Engineer: What is the target, and where does the binder sit?

Analyst: It is a bAvd-like domain-containing protein from the Patescibacteria group, possibly just one domain of it. The site is a helical surface with a hydrophobic centre and charged edges. Each effect rests on a model's assessment of the interface, so structures and outcomes alike are computed, not measured.

Engineer: The target sequence is: MSITRKLVQTYKLWHEFLAKFPKHSKHTLGTKIDLLFLETIEFIVGANYTDKIEKIISLKRASVKLDLLKFFLQISWEVKSLDNKKYISLSEKLNEIGRMLGGWIKSIK

The starting minibinder, our first parent sequence, is: MSFQEELLLKAVKALEKTGGKRDGQYNIIIFYFFLKENNLTFEEFLKMLDESEELAIEFLEFMKEFKKKYSKKEILEKAKKEAKEVKKRNQ

This is the structural model for those sequences.
Amino acid sequence: MSITRKLVQTYKLWHEFLAKFPKHSKHTLGTKIDLLFLETIEFIVGANYTDKIEKIISLKRASVKLDLLKFFLQISWEVKSLDNKKYISLSEKLNEIGRMLGGWIKSIK
Amino acid sequence: MSFQEELLLKAVKALEKTGGKRDGQYNIIIFYFFLKENNLTFEEFLKMLDESEELAIEFLEFMKEFKKKYSKKEILEKAKKEAKEVKKRNQ
């Protein structure tokens, strides 16, 4: 399964969890996480349509967004906006995506 | 009390309860110190991320360098010291 498909599947899962996000966090943490997911997808998808140099840049930008995404999901777990099960399911998938992204970047150099 | 101050206090409490064994809490402590060093609130950090990919890179590099410089024990001791000051400022 491609990185893009795995990331979109993870986003769909997150989107289900966002629906039950506490109201006080939804418009800060919830909105930021949602944007980071979409931006990560954007840079990964965009990398497929660029030359070698721009591909590496786009994938490294995706890597930065992915790292922030993981961190804000952790904050959401700490403030109880996500329960343990939801957090673990998202984080395991994003960790796998992170490993695939790192491998992709290395393969281009 | 600010959101990032609440995060710090929760992280310290969680690490004290677990004998230092919740690794994710050290990242939260380091985030607090990043915000303090840059004179940013959590809300300001979120807002600036919309405008600055460089801020994201700065934070991630700060965390990496902080972990190289300080052991987990040292990070927790710094956090405990700061938590005392946070409690003092808010009472």

Binder S52, in helix 4, has no lasting target contact. What is your verdict on S52→K?

Analyst: Neutral; predicted binding is about flat. Lysine finds no partner either, which probably explains why. The parent sequence stays, as it changes only when a mutant improves on it.

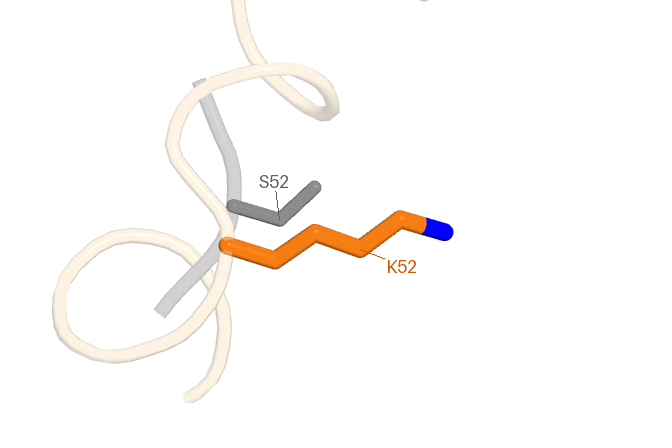
S52→K, with the old side chain gray and the new one orange; target residues are blue in close-ups, but none is near enough here. Here and below, any dashes link polar atoms that lie close in one sampled model; a bond that most other predictions lack is treated as absent in the text.

Engineer: Binder F59, in helix 4, rests against target F71. Judge F59→Y: does binding drop?

Analyst: Yes, it is predicted to drop. Tyrosine keeps target F71 and adds L68, but its hydroxyl may be costly in such nonpolar surroundings.

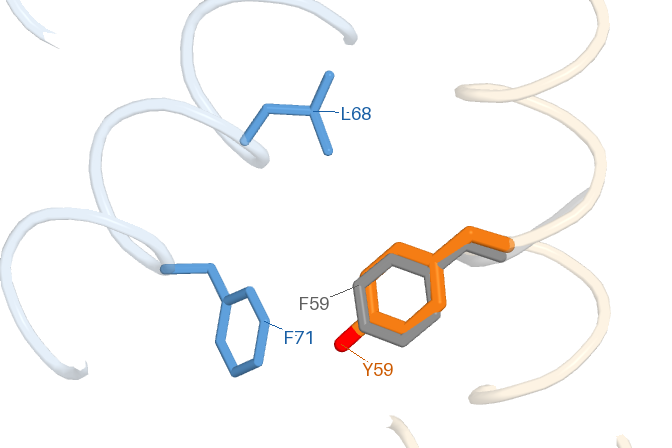
F59→Y with target L68 and F71.

Engineer: Binder R22 touches target W77 and forms a salt bridge with E78. Binder Q25 hydrogen-bonds to that glutamate, N39 has no steady partner, and L46 meets target K32 and F72. Is R22→N + Q25→A + N39→G + L46→I worse than the parent sequence?

Analyst: Yes, it is predicted to be worse. Binder N22 keeps target W77, I46 keeps the leucine's partners, and A25 grazes target Q74. Both polar links to target E78 vanish, a plausible cause, though no mutation is isolated.

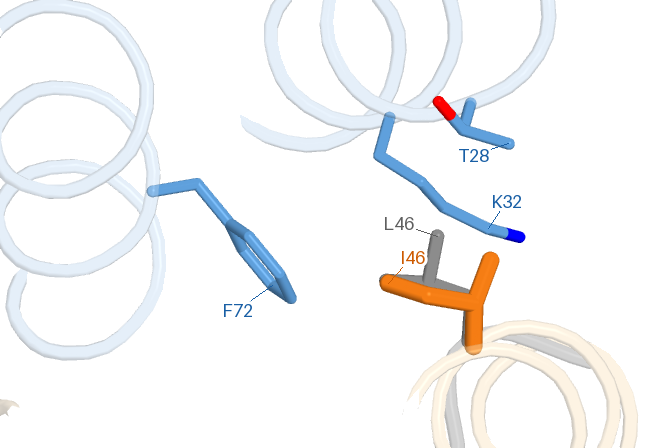
L46→I with target T28, K32 and F72.

Engineer: Binder F45, in helix 3, lies against target F72. Does F45→A help or hurt?

Analyst: It hurts predicted binding badly. Alanine loses the contact, binder L49 and A56 leave target L68, and binder F3 leaves target I75. The ring probably supports the surrounding hydrophobic fit.

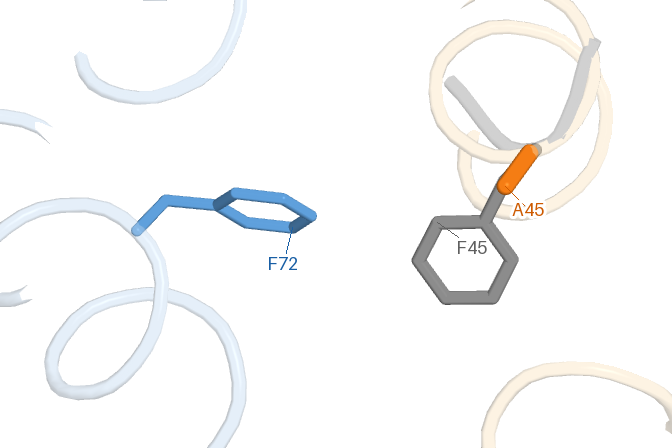
F45→A with target F72.

Engineer: Binder loop residue L49 contacts target L68 and F72. What is your verdict on L49→N?

Analyst: Very unfavourable; computed binding falls steeply. Asparagine only brushes target K32 and L68. Binder E53 gains a salt bridge to target K65, but in this sequence that apparently cannot replace the hydrophobic contact.

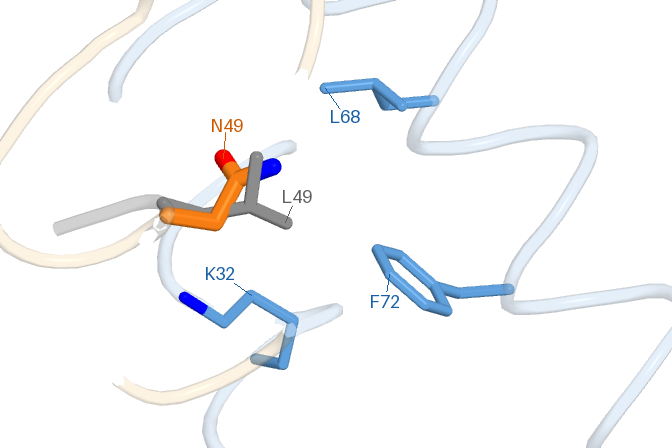
L49→N with target K32, L68 and F72.

Engineer: Binder E53, in helix 4, lies along target R61 and forms a salt bridge with it. Judge E53→S: does binding drop?

Analyst: Yes, modelled binding drops. Serine holds no target contact, probably being too short and lacking the charge to engage the arginine.

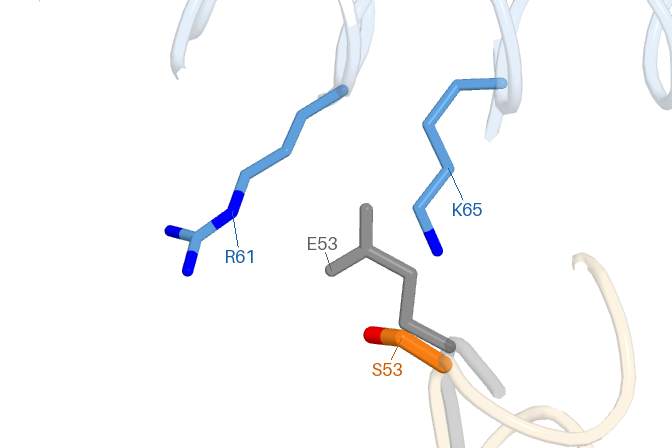
E53→S with target R61 and K65.

Engineer: Binder Q4 has no steady partner, G24 makes a backbone hydrogen bond to target Q74, D50 pairs with target K32, and I57 touches target V64. Is Q4→D + G24→S + D50→E + I57→K worse than the parent sequence?

Analyst: Yes, far worse in the prediction. Binder S24 keeps the hydrogen bond and K57 still meets target V64, but binder E50 loses the salt bridge and L7 leaves target I75. Those losses may contribute, but the blame cannot be assigned.

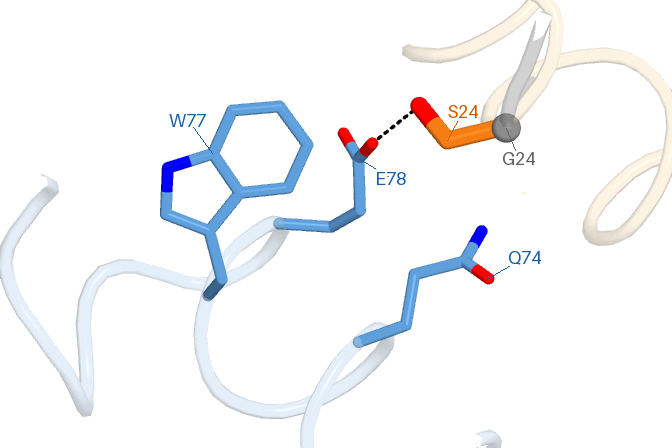
G24→S with target Q74, W77 and E78.

Engineer: Binder N27 grazes target F71 and Q74, binder F42 contacts target L29 and F72, and binder R22 and E53 hold their salt bridges. Does R22→Y + N27→T + F42→Y + E53→P help or hurt?

Analyst: It hurts predicted binding greatly. The binder cannot be placed reliably, so its contacts are unknown. Proline may disturb helix 4, and a hydroxyl at binder position 42 may suit its nonpolar partners poorly, but both are conjecture.

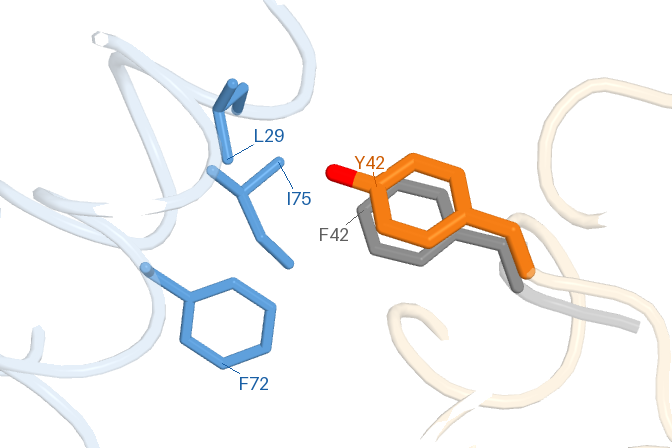
F42→Y with target L29, F72 and I75.

Engineer: Binder R22 reaches target W77 and E78 from a loop. What is your verdict on R22→W alone?

Analyst: Unfavourable; predicted binding goes down. Tryptophan retains target W77 but cannot pair with E78, and binder E53 fits less closely against target R61. Either the lost charge or the added bulk could matter.

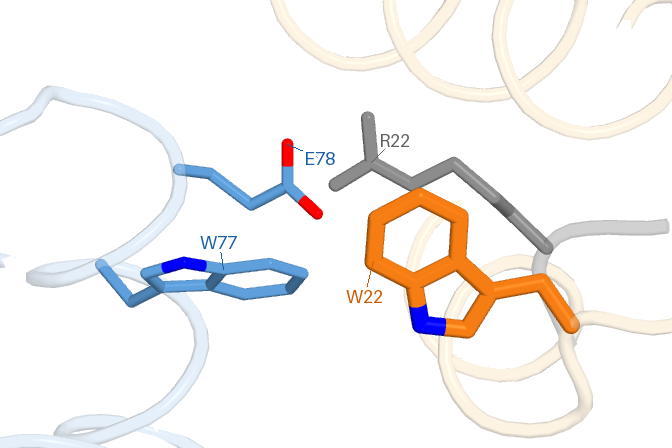
R22→W with target W77 and E78.

Engineer: Binder F3 covers target I75 and V79, while binder R22, F42 and F59 have the partners already described. Judge F3→E + R22→K + F42→Y + F59→Q: does binding drop?

Analyst: Yes, predicted binding drops sharply, and no dependable arrangement of the complex emerges. Making several hydrophobic contact residues more polar at once is a likely cause, though their separate effects are unknown.

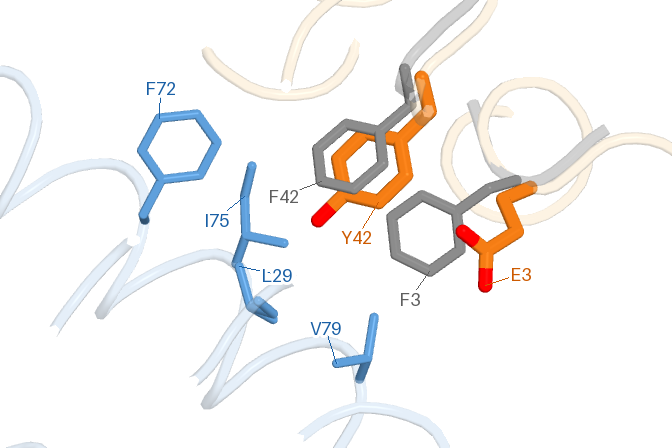
F42→Y and F3→E with target L29, F72, I75 and V79.

Engineer: Binder L46, in helix 3, sits against target K32 and F72. Is L46→P worse than the parent sequence?

Analyst: Yes, it is computed to be much worse. Proline keeps both partners, with a backbone hydrogen bond to target K32. Elsewhere contacts shuffle: target I75 trades binder F3 and L7 for I28 and F42, and target F72 loses binder F42. Proline probably distorts the helix and shifts the fit.

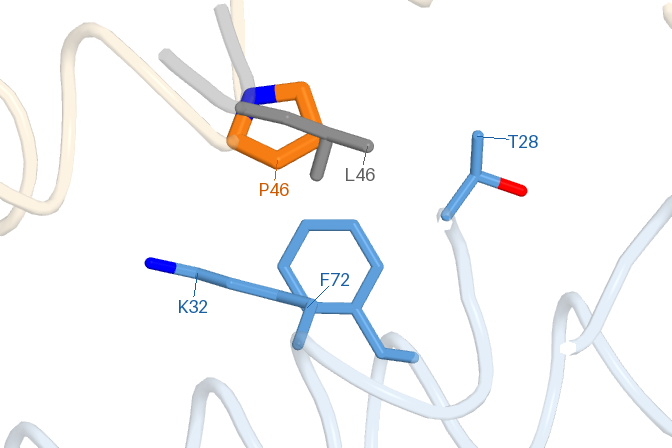
L46→P with target T28, K32 and F72.

Engineer: Return to binder F59, beside target F71. Does F59→M help or hurt?

Analyst: It hurts modelled binding. Methionine still reaches target F71, so the contacts alone do not explain it. Taken with tyrosine, this suggests a preference for a fully nonpolar ring.

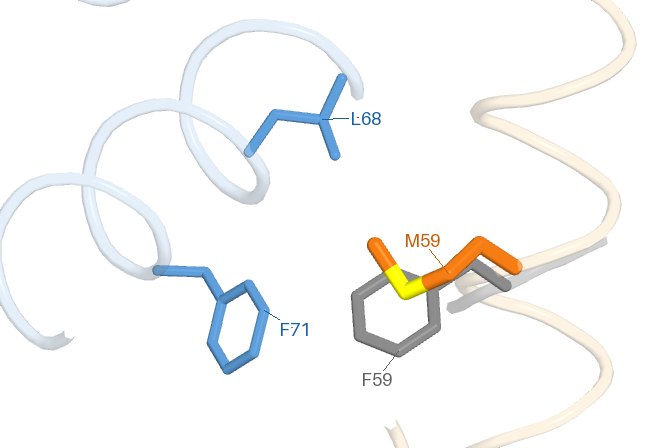
F59→M with target L68 and F71.

Engineer: Binder F3, in helix 1, contacts target I75 and V79. What is your verdict on F3→M?

Analyst: Neutral; expected binding is about the same. Methionine keeps only target V79, but binder I28 and F42 take up target I75, and binder K10 hydrogen-bonds to the backbone of target E78. These gains may offset the loss.

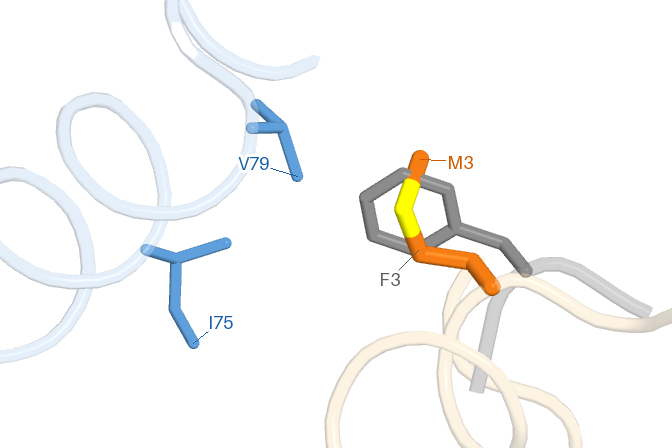
F3→M with target I75 and V79.

Engineer: Binder A11, also in helix 1, makes no lasting target contact. Judge A11→I: does binding drop?

Analyst: No, predicted binding climbs. Isoleucine reaches target E78, and binder I28 gains contact with target F71 and I75. The larger side chain probably fills spare room at the edge and settles its neighbours. A11→I enters the parent sequence.

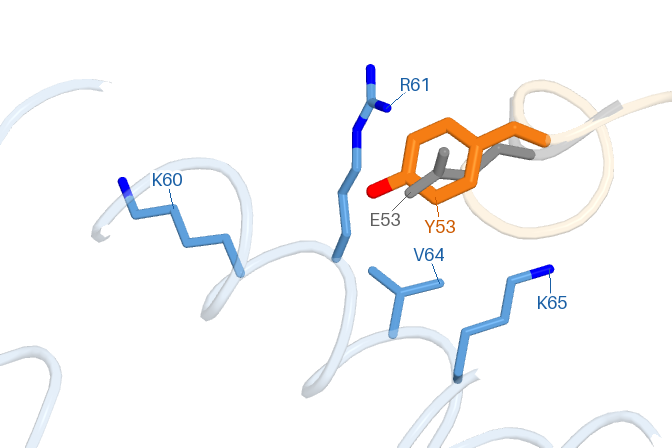
A11→I with target E78.

Engineer: Binder K10 only skims target E78. Is K10→I worse than the parent sequence?

Analyst: Before that, the order needs correcting: E53→Y comes just ahead of A11→I and is compared with the starting sequence, where binder E53 pairs with target R61. It is predicted to be worse. Tyrosine touches target R61 and V64 without a salt bridge, and binder I57 loses target V64. As with serine, the missing negative charge is the likely reason, so only A11→I is carried forward.

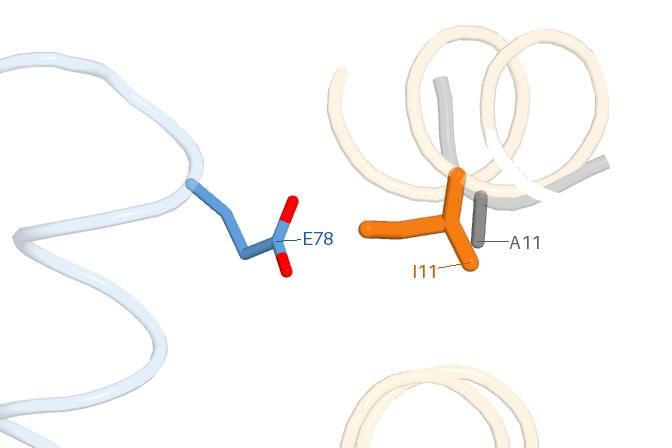
A11→I beside target E78.

Engineer: Then does K10→I, in helix 1, help or hurt?

Analyst: It helps predicted binding. Isoleucine only brushes target E78 and V79, and binder R22 loses its salt bridge to target E78, so the contacts do not explain the gain. That bridge seems dispensable here. The parent sequence now carries K10→I + A11→I.

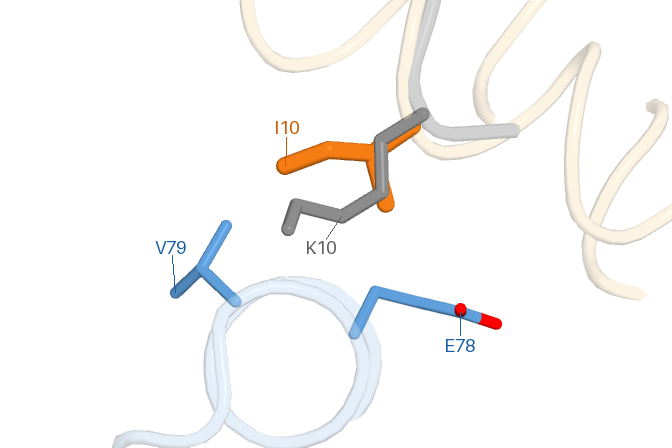
K10→I with target E78 and V79.

Engineer: Binder L49 still contacts target L68 and F72. What is your verdict on L49→N in this parent sequence?

Analyst: Unfavourable; computed binding goes down. Asparagine merely skims target K65 and L68. Binder F45 picks up target L68, while binder L60 loses target V64. Again, the lost hydrophobic contact seems inadequately replaced.

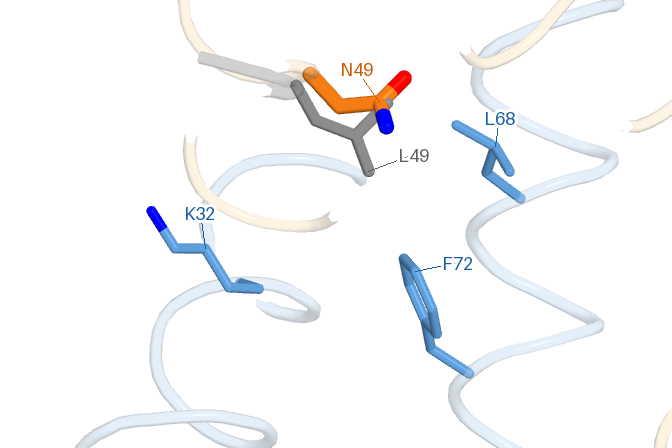
L49→N with target K32, L68 and F72.

Engineer: Binder A56, in helix 4, touches target L68. Judge A56→E: does binding drop?

Analyst: Yes, it is predicted to drop. Glutamate contacts target V64, K65 and L68 and forms a salt bridge with that lysine. However, it lies near target E39, and binder L49 loses target L68. Repulsion and crowding may outweigh the new bridge.

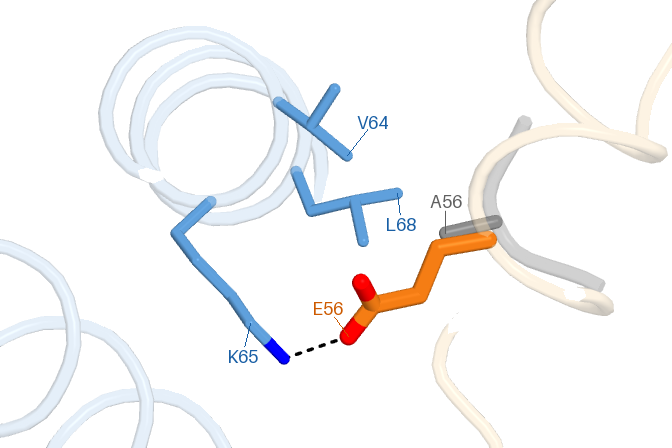
A56→E with target V64, K65 and L68.

Engineer: Binder L46 now meets target T28, K32 and F72, and binder loop residue M48 has no steady partner. Binder L49 and A56 share target L68, with the leucine also on target F72. Is L46→V + M48→D + L49→N + A56→E worse than the parent sequence?

Analyst: No, it is predicted to be better, and all four mutations are kept. Binder V46 retains the same partners, D48 reaches target L35, and N49 has no lasting contact. Binder E56 touches target L68 and bridges to both K32 and K65 of the target, while binder D50 loses its bridge. Both new acids lie near target E39.

L49→N and A56→E each hurt alone, so their effects depend on context. Perhaps removing the leucine lets the glutamate reach both lysines, but no single mutation can take the credit.

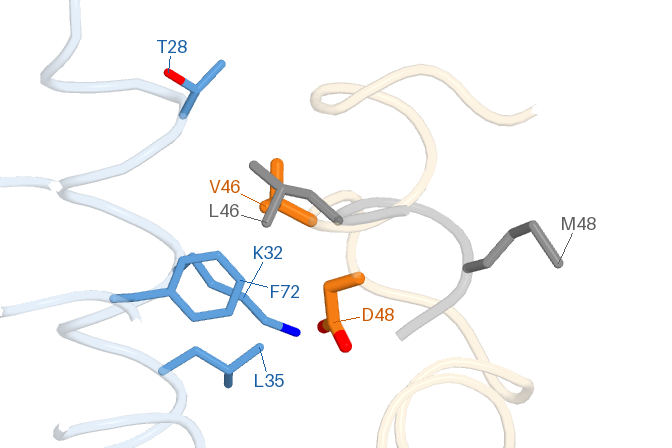
L46→V and M48→D with target T28, K32, L35 and F72.

Engineer: Which design is best overall?

Analyst: The one carrying K10→I + A11→I + L46→V + M48→D + L49→N + A56→E. It is predicted to bind far better than the start, with a confidently modelled interface. Its sequence is: MSFQEELLLIIVKALEKTGGKRDGQYNIIIFYFFLKENNLTFEEFVKDNDESEELEIEFLEFMKEFKKKYSKKEILEKAKKEAKEVKKRNQ

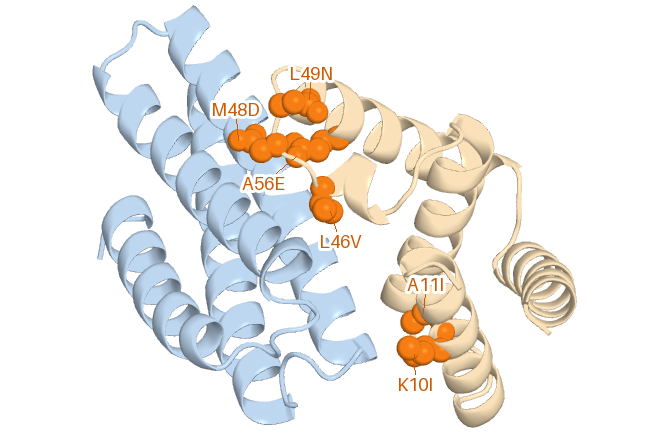
The final complex, with the target pale blue, the binder pale orange and side chains that differ from the start as orange spheres.

Engineer: What does this target want from a binder?

Analyst: The predictions favor hydrophobic cover over target L68, F71, F72 and I75, supplied by binder I28, F31, F42, F45, F59 and L60. Single mutations make the clearest case for phenylalanine at binder positions 45 and 59, whereas position 3 tolerates methionine. Near target E78, they favor isoleucine at binder positions 10 and 11, and binder Q25 retains its hydrogen bond.

At the charged edges, they favor binder R22 over tryptophan beside target W77, and binder E53 opposite target R61. Binder E56 between target K32 and K65 is favored only alongside the changes at binder positions 46, 48 and 49. They argue against proline in the contacting helices, against shrinking the central phenylalanines or making them polar, and against giving up a hydrophobic contact with nothing to replace it.